# Mutations in an antibody Fv against ClpS

The target is the ATP-dependent Clp protease adapter protein ClpS from Alphaproteobacteria.

Target sequence: MLDDERDLTTETKVRTERPKLYKVILLNDDFTPREFVTKVLQAVFRMGESEALGVMMTAHRRGACVVAVFTREVAEEKAKTATELGRQAGFPLTFTTEREE

Starting Fv, numbered sequentially along each chain: VH: EVQLLESGGGLVQPGGSLRLSCAASGFTISSYDMSWVRQAPGKGLEWVSSILPKGSPTYYADSVKGRFTISRDNSKNTLYLQMNSLRAEDTAVYYCAREPELGAFSPRDQWVWGQGTTVTVSS VL: QAVLTQPASLSASPGASASLTCTLRSGILLDLVAFYWYQQKPGSPPQYLLRYYSDEYKQQGSGVPSRFSGSKDASANAGILLISGLQSEDEADYYCMIIYGNGWVFGGGTKLTVL

All structures and outcomes here are computed predictions, not measurements.

## Threonine in place of heavy-chain Ser106

The modelled interaction is essentially unchanged. Neither residue makes a lasting contact with ClpS from this CDR-H3 position, so the extra methyl group probably has nothing to engage. The starting design remains the running best.

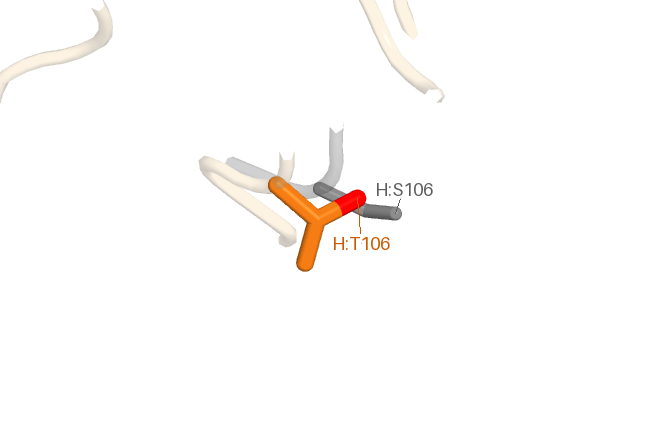
Threonine (orange) in place of heavy-chain Ser106 (gray), with no target residue (blue in other close-ups) near enough to draw. The close-ups each come from a single predicted structure, whose polar contacts are dashed; only those that persist from model to model count as bonds in the text.

## Glycine and isoleucine in place of heavy-chain Leu102 and Phe105, tyrosine in place of light-chain Val33

The calculation strongly disfavors this mutant. Leu102 rests against target Arg87, Gly90, Phe91 and Pro92, Phe105 also meets target Phe91, and Val33 only grazes ClpS. The mutant cannot be placed reliably, so lost hydrophobic packing is only a plausible explanation.

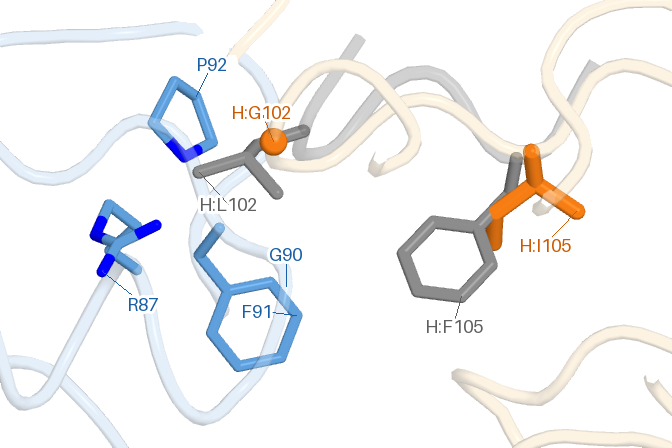
Glycine and isoleucine in place of heavy-chain Leu102 and Phe105, with target Arg87, Gly90, Phe91 and Pro92.

## Tryptophan in place of heavy-chain Phe105, isoleucine and alanine in place of light-chain Val33 and Gly103

The modelled interaction gets much stronger, and this mutant becomes the running best. Tryptophan keeps the packing against target Phe91 and, having a ring NH, adds a hydrogen bond to the target Gly90 backbone. Ile33 settles against target Gln88, while Ala103, like the glycine, makes no stable contact.

Nearby, light-chain Gly101 gains a backbone hydrogen bond to target Gln88, and light-chain Asn102 bonds to target Glu84. This mutant alone cannot divide the credit among its mutations.

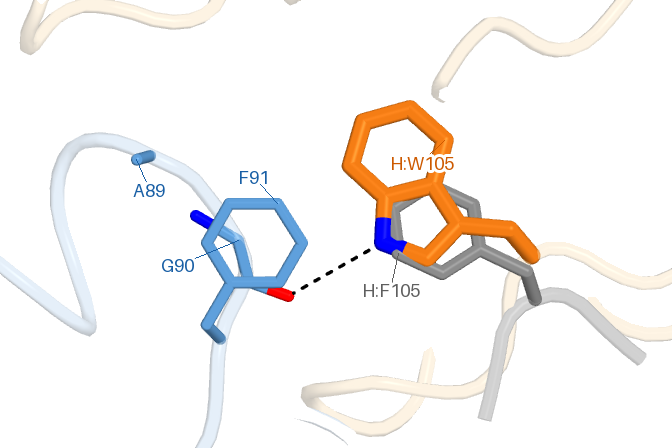
Tryptophan in place of heavy-chain Phe105, with target Ala89, Gly90 and Phe91.

## Isoleucine in place of light-chain Leu32

Here the modelled interaction gets much weaker. From CDR-L1, leucine reaches the target's helical residues Phe36, Lys39 and Leu85. Isoleucine keeps only Phe36, and light-chain Ile33 loses target Gln88. The two side chains are the same size, which suggests that branching next to the backbone fits poorly.

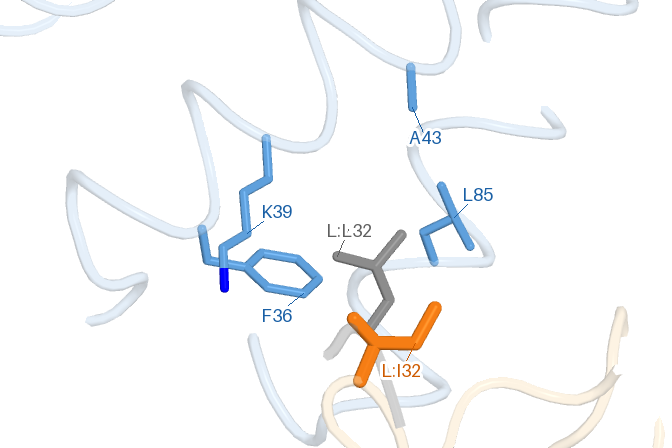
Isoleucine in place of light-chain Leu32, with target Phe36, Lys39, Ala43 and Leu85.

## Leucine in place of heavy-chain Gly103, serine and lysine in place of light-chain Tyr53 and Gly101

This combination is strongly disfavored by the calculation. In the running best, Gly103 and Gly101 make backbone hydrogen bonds to target Gly90 and Gln88 respectively, and Tyr53 covers target Phe36, Ala89 and Phe91. Crowding at the glycines or loss of the ring could be responsible, but there is no trustworthy model of the new contacts.

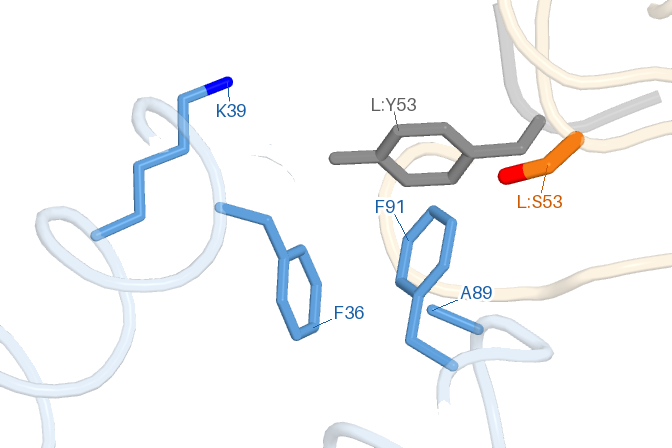
Serine in place of light-chain Tyr53, with target Phe36, Lys39, Ala89 and Phe91.

## Phenylalanine in place of heavy-chain Trp105

The reversion weakens the modelled interaction. Phenylalanine still lies against target Phe91 but cannot donate a hydrogen bond to the target Gly90 backbone. This isolates a contribution from tryptophan, probably through that bond, and Trp105 stays.

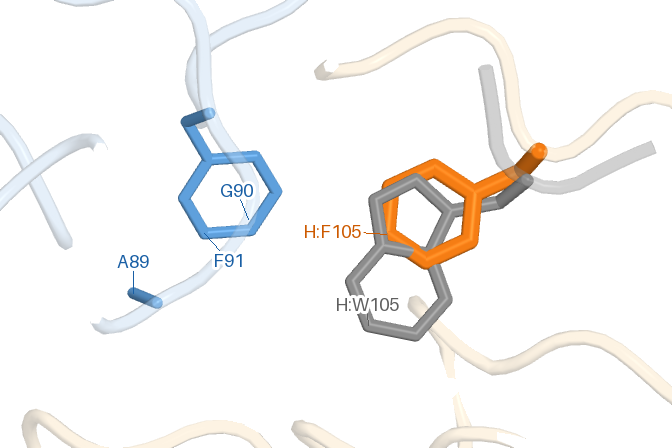
Phenylalanine in place of heavy-chain Trp105, with target Ala89, Gly90 and Phe91.

## Valine in place of light-chain Ile99

The calculation disfavors this CDR-L3 mutation. Both side chains contact target Arg87 and Gln88, so no lost partner explains it. Valine, one carbon smaller, may cover them less fully.

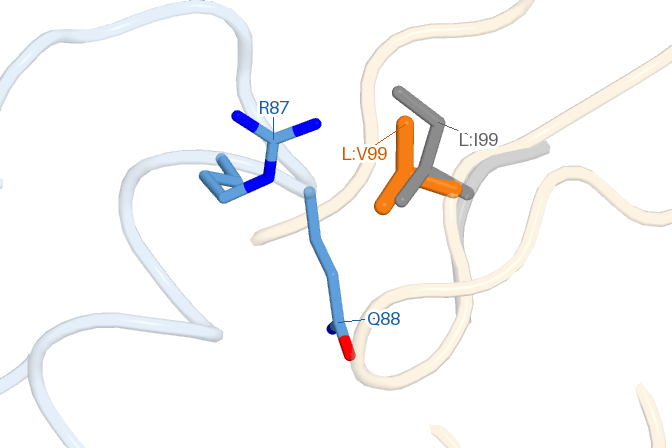
Valine in place of light-chain Ile99, with target Arg87 and Gln88.

## Arginine in place of heavy-chain Gly55

The modelled interaction gets stronger, and Arg55 joins the running best. Neither residue holds a contact with ClpS from this CDR-H2 position. However, heavy-chain Leu52 now meets target Arg87, and heavy-chain Ala104 touches target Phe31. The benefit appears indirect, perhaps through a shift in the loops.

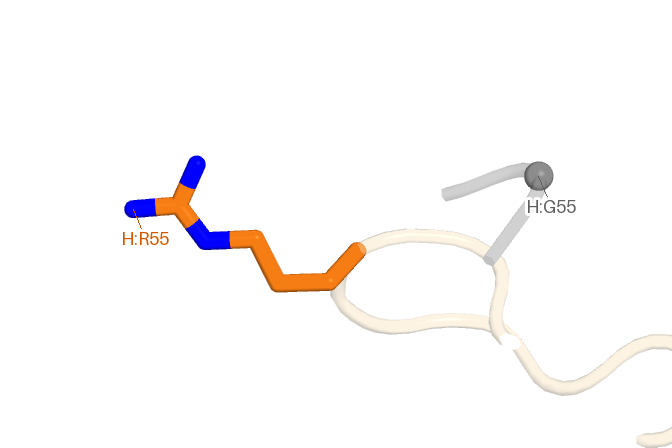
Arginine in place of heavy-chain Gly55, with the old binder laid onto the new pose and no target residue near enough to draw.

## Phenylalanine in place of heavy-chain Leu102, phenylalanine and alanine in place of light-chain Tyr57 and Gly101

Together these make the modelled interaction much weaker. Phe102 keeps target Arg87, Gly90 and Pro92 but loses Phe91, and light-chain Ile99 comes away from target Arg87. Phe57 retains target Pro33 and Phe91, and Ala101 retains the backbone bond to target Gln88. A poorer fit at heavy-chain position 102 is plausible, though not isolated.

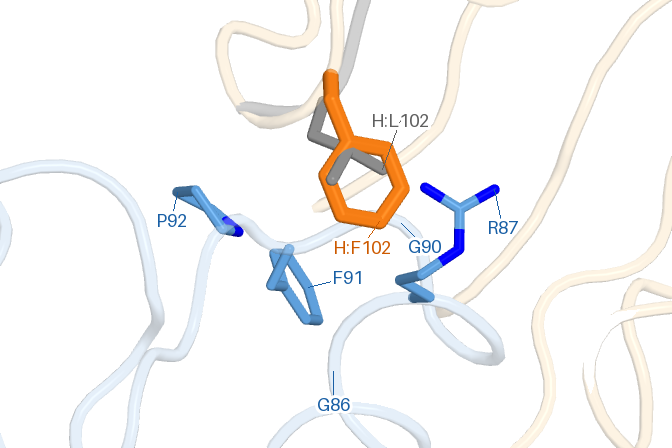
Phenylalanine in place of heavy-chain Leu102, with target Arg87, Gly90, Phe91 and Pro92.

## Histidine in place of light-chain Tyr100

The calculation shows no real preference. Either ring merely brushes target Gln88, so this side chain probably contributes little. The running best keeps tyrosine.

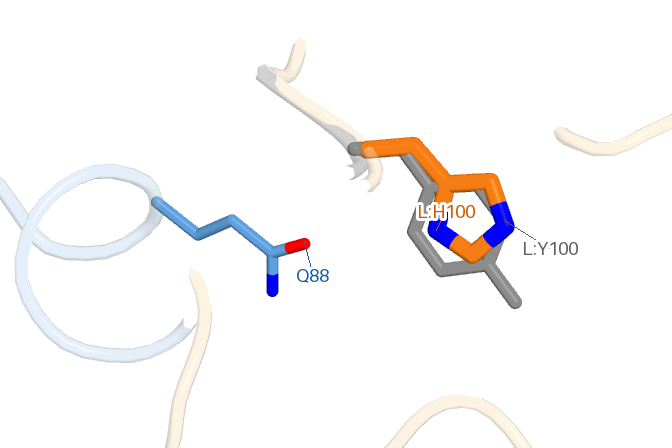
Histidine in place of light-chain Tyr100, with target Gln88.

## Phenylalanine in place of light-chain Leu32

This mutant is favored by the calculation and becomes the running best. Phenylalanine keeps target Phe36, Lys39 and Leu85, extends to Val40 and Ala43, and gains a backbone hydrogen bond to target Gln88. The larger ring seems to fill this mostly hydrophobic patch between helices more completely.

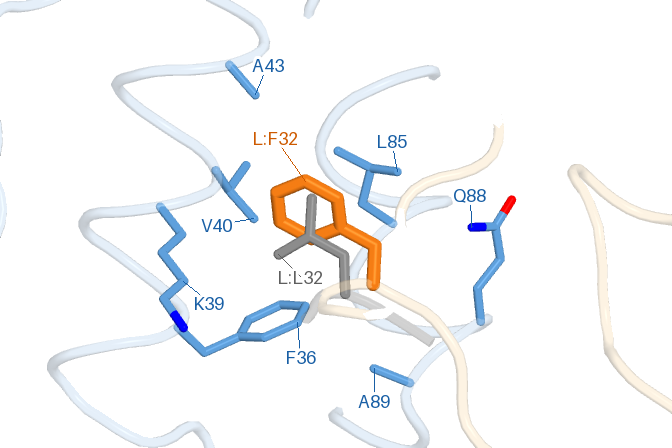
Phenylalanine in place of light-chain Leu32, with target Phe36, Lys39, Val40, Ala43, Leu85 and Gln88.

## Threonine and phenylalanine in place of heavy-chain Ala104 and Trp105, serine in place of light-chain Ala34

The modelled interaction stays about level, and the running best stands. Thr104, like alanine, only skims target Phe31. Phe105 lies against target Gly90 and Phe91 without tryptophan's hydrogen bond. Ser34 keeps alanine's backbone bond with target Gln88 and its packing against Ala89, and adds a bond to the Ala89 backbone. That gain may offset the loss of tryptophan, but serine is not tested alone.

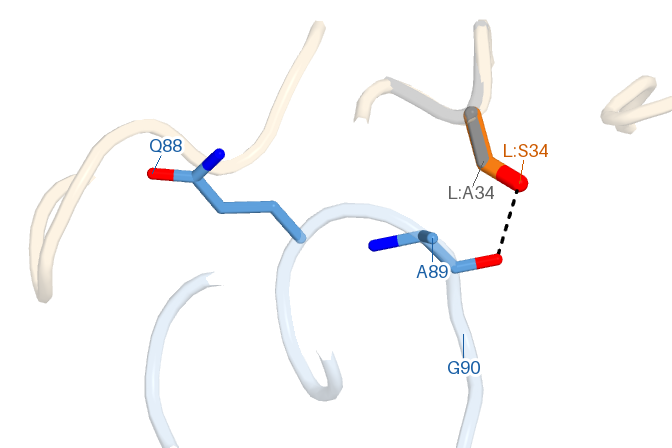
Serine in place of light-chain Ala34, with target Gln88, Ala89 and Gly90.

## Alanine in place of heavy-chain Asp33, valine and serine in place of light-chain Phe32 and Tyr100

The calculation heavily disfavors this mutant. Alanine removes a salt bridge to target Arg87, valine reaches only target Phe36, and light-chain Asp31 loses its packing and salt bridge with target Lys39. Ser100 remains as marginal as tyrosine. Lost charge pairing and lost hydrophobic contact may both contribute.

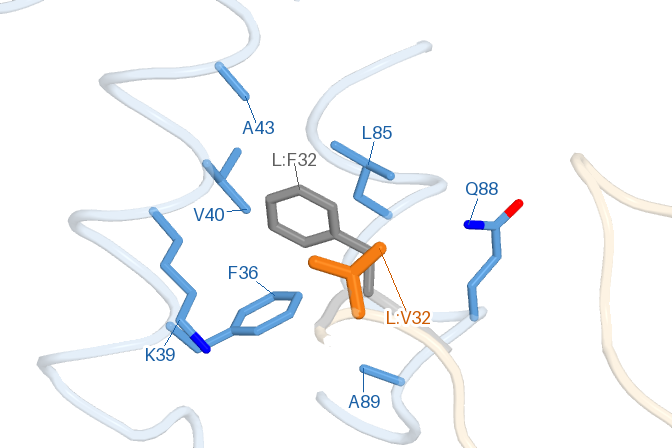
Valine in place of light-chain Phe32, with target Phe36, Lys39, Val40, Ala43 and Leu85.

## Threonine in place of light-chain Tyr53

With this CDR-L2 mutation the modelled interaction gets weaker. Threonine keeps target Phe91 and hydrogen-bonds to the target Ala89 backbone, but gives up the ring's packing against Phe36 and Ala89. Light-chain Asp31, Phe32 and Ile33 also each lose a contact, suggesting that tyrosine helps seat CDR-L1.

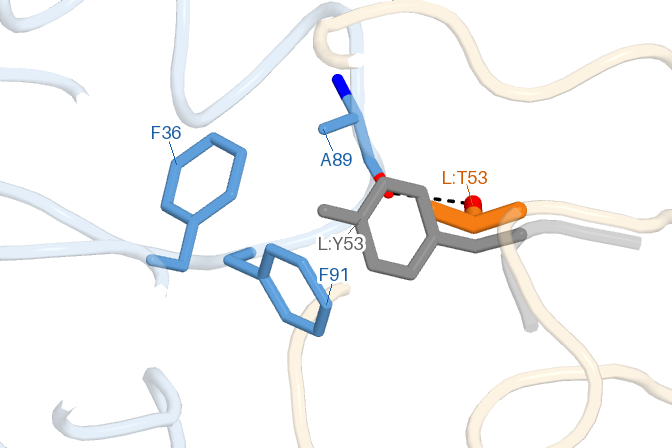
Threonine in place of light-chain Tyr53, with target Phe36, Ala89 and Phe91.

## Histidine, tryptophan and tyrosine in place of light-chain Phe32, Ile99 and Gly101

This mutant is strongly disfavored by the calculation. It puts a more polar ring where Phe32 covers the hydrophobic patch, and bulky rings where Ile99 and Gly101 meet target Gln88. No dependable bound arrangement emerges, so the cause remains uncertain.

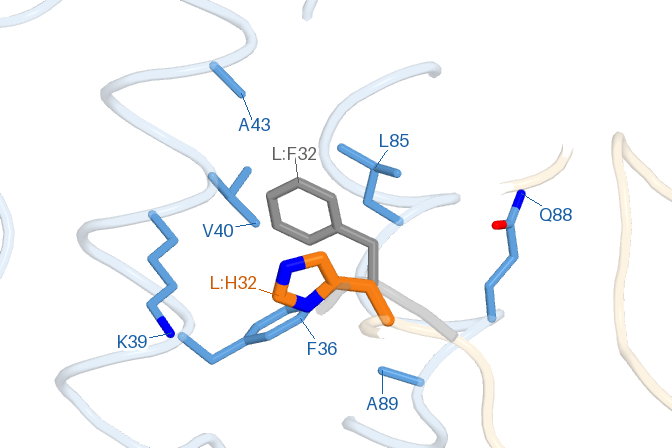
Histidine in place of light-chain Phe32, with target Phe36, Lys39, Val40, Ala43 and Leu85.

## Asparagine in place of light-chain Phe32

The modelled interaction weakens sharply. Asparagine trades all of phenylalanine's contacts for a hydrogen bond to target Lys39. Light-chain Asp31 loses its salt bridge and packing with that lysine, and light-chain Ile33 leaves target Gln88, although heavy-chain Trp105 gains packing against target Gly90. A polar contact appears to be a poor substitute for covering this patch.

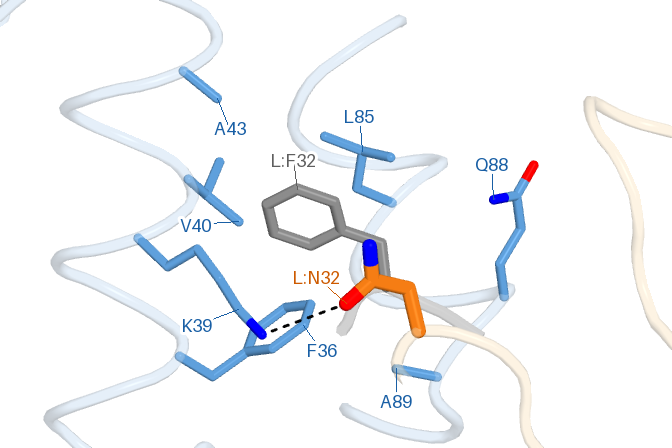
Asparagine in place of light-chain Phe32, with target Phe36, Lys39, Val40, Ala43 and Leu85.

## Aspartate in place of heavy-chain Ser56

The calculation is largely indifferent, and serine stays. Neither residue engages ClpS consistently from CDR-H2, so the new charge apparently finds no partner.

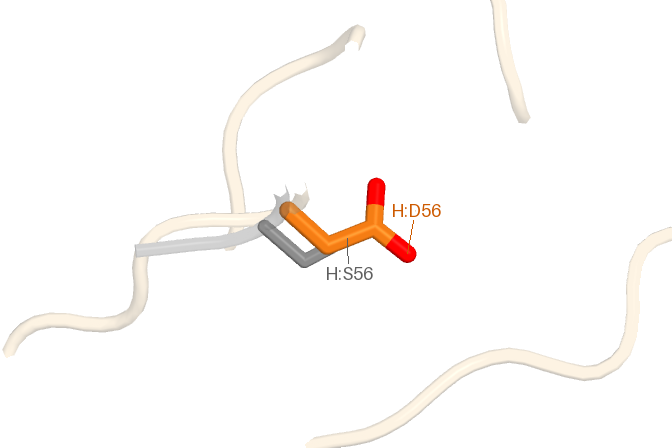
Aspartate in place of heavy-chain Ser56, with no target residue near enough to draw.

## Lysine and glycine in place of heavy-chain Glu101 and Ala104, leucine in place of light-chain Trp104

The modelled interaction hardly changes, and these mutations are not kept. Heavy-chain position 101 has no stable contact with either charge, Gly104 loses a faint touch on target Phe31, and Leu104 grazes target Arg87 as tryptophan does. Heavy-chain Trp105 exchanges its hydrogen bond to target Gly90 for packing, so that bond seems dispensable in some settings.

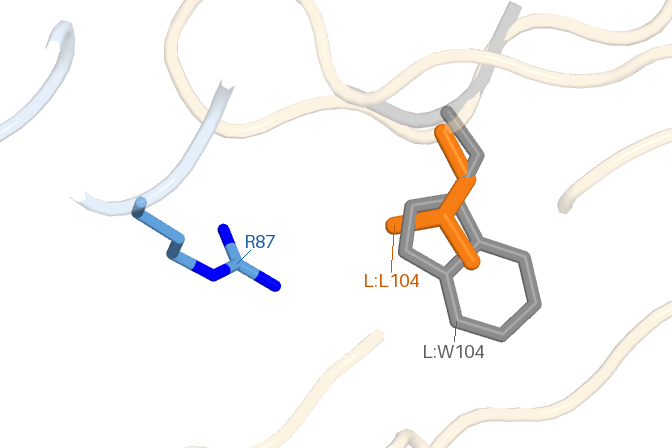
Leucine in place of light-chain Trp104, with target Arg87.

## The overall best design

The best design carries arginine and tryptophan in place of heavy-chain Gly55 and Phe105, with phenylalanine, isoleucine and alanine in place of light-chain Leu32, Val33 and Gly103. Its modelled interaction is much stronger than the starting design's, and its interface is predicted with confidence.

Final sequence: VH: EVQLLESGGGLVQPGGSLRLSCAASGFTISSYDMSWVRQAPGKGLEWVSSILPKRSPTYYADSVKGRFTISRDNSKNTLYLQMNSLRAEDTAVYYCAREPELGAWSPRDQWVWGQGTTVTVSS VL: QAVLTQPASLSASPGASASLTCTLRSGILLDFIAFYWYQQKPGSPPQYLLRYYSDEYKQQGSGVPSRFSGSKDASANAGILLISGLQSEDEADYYCMIIYGNAWVFGGGTKLTVL

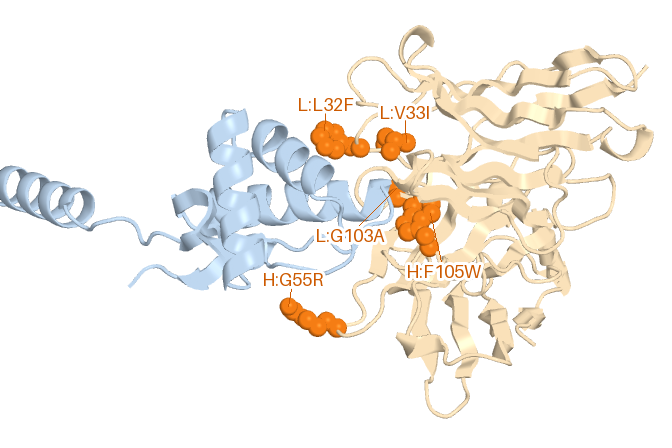
The final complex, with the target pale blue, the binder pale orange and side chains that differ from the start as orange spheres.

## What ClpS wants from a binder

The predictions favor a large hydrophobic side chain on target Phe36, Lys39, Val40, Ala43 and Leu85. At light-chain position 32, phenylalanine does best, followed by leucine.

Around target Gly90 and Phe91, they favor tryptophan at heavy-chain position 105 and tyrosine at light-chain position 53. The best design also keeps packing from heavy-chain Leu102 and light-chain Tyr57, though neither is tested alone.

Target Arg87 pairs with acidic heavy-chain Asp33 and Glu99, and target Lys39 with light-chain Asp31. Against target Arg87 and Gln88, light-chain position 99 does better with isoleucine than valine. The small residues heavy-chain Gly103 and light-chain Ala34 and Gly101 supply backbone hydrogen bonds, and heavy-chain Arg55 is favored without a direct contact.

The predictions argue against β-branched or small polar residues at light-chain position 32, and against shrinking light-chain Tyr53 or Ile99. Bulky replacements for the interface glycines and removal of heavy-chain Asp33 look risky, on evidence from combined mutations only. Changes at heavy-chain Ser56 and Ser106 and light-chain Tyr100 bring no predicted gain.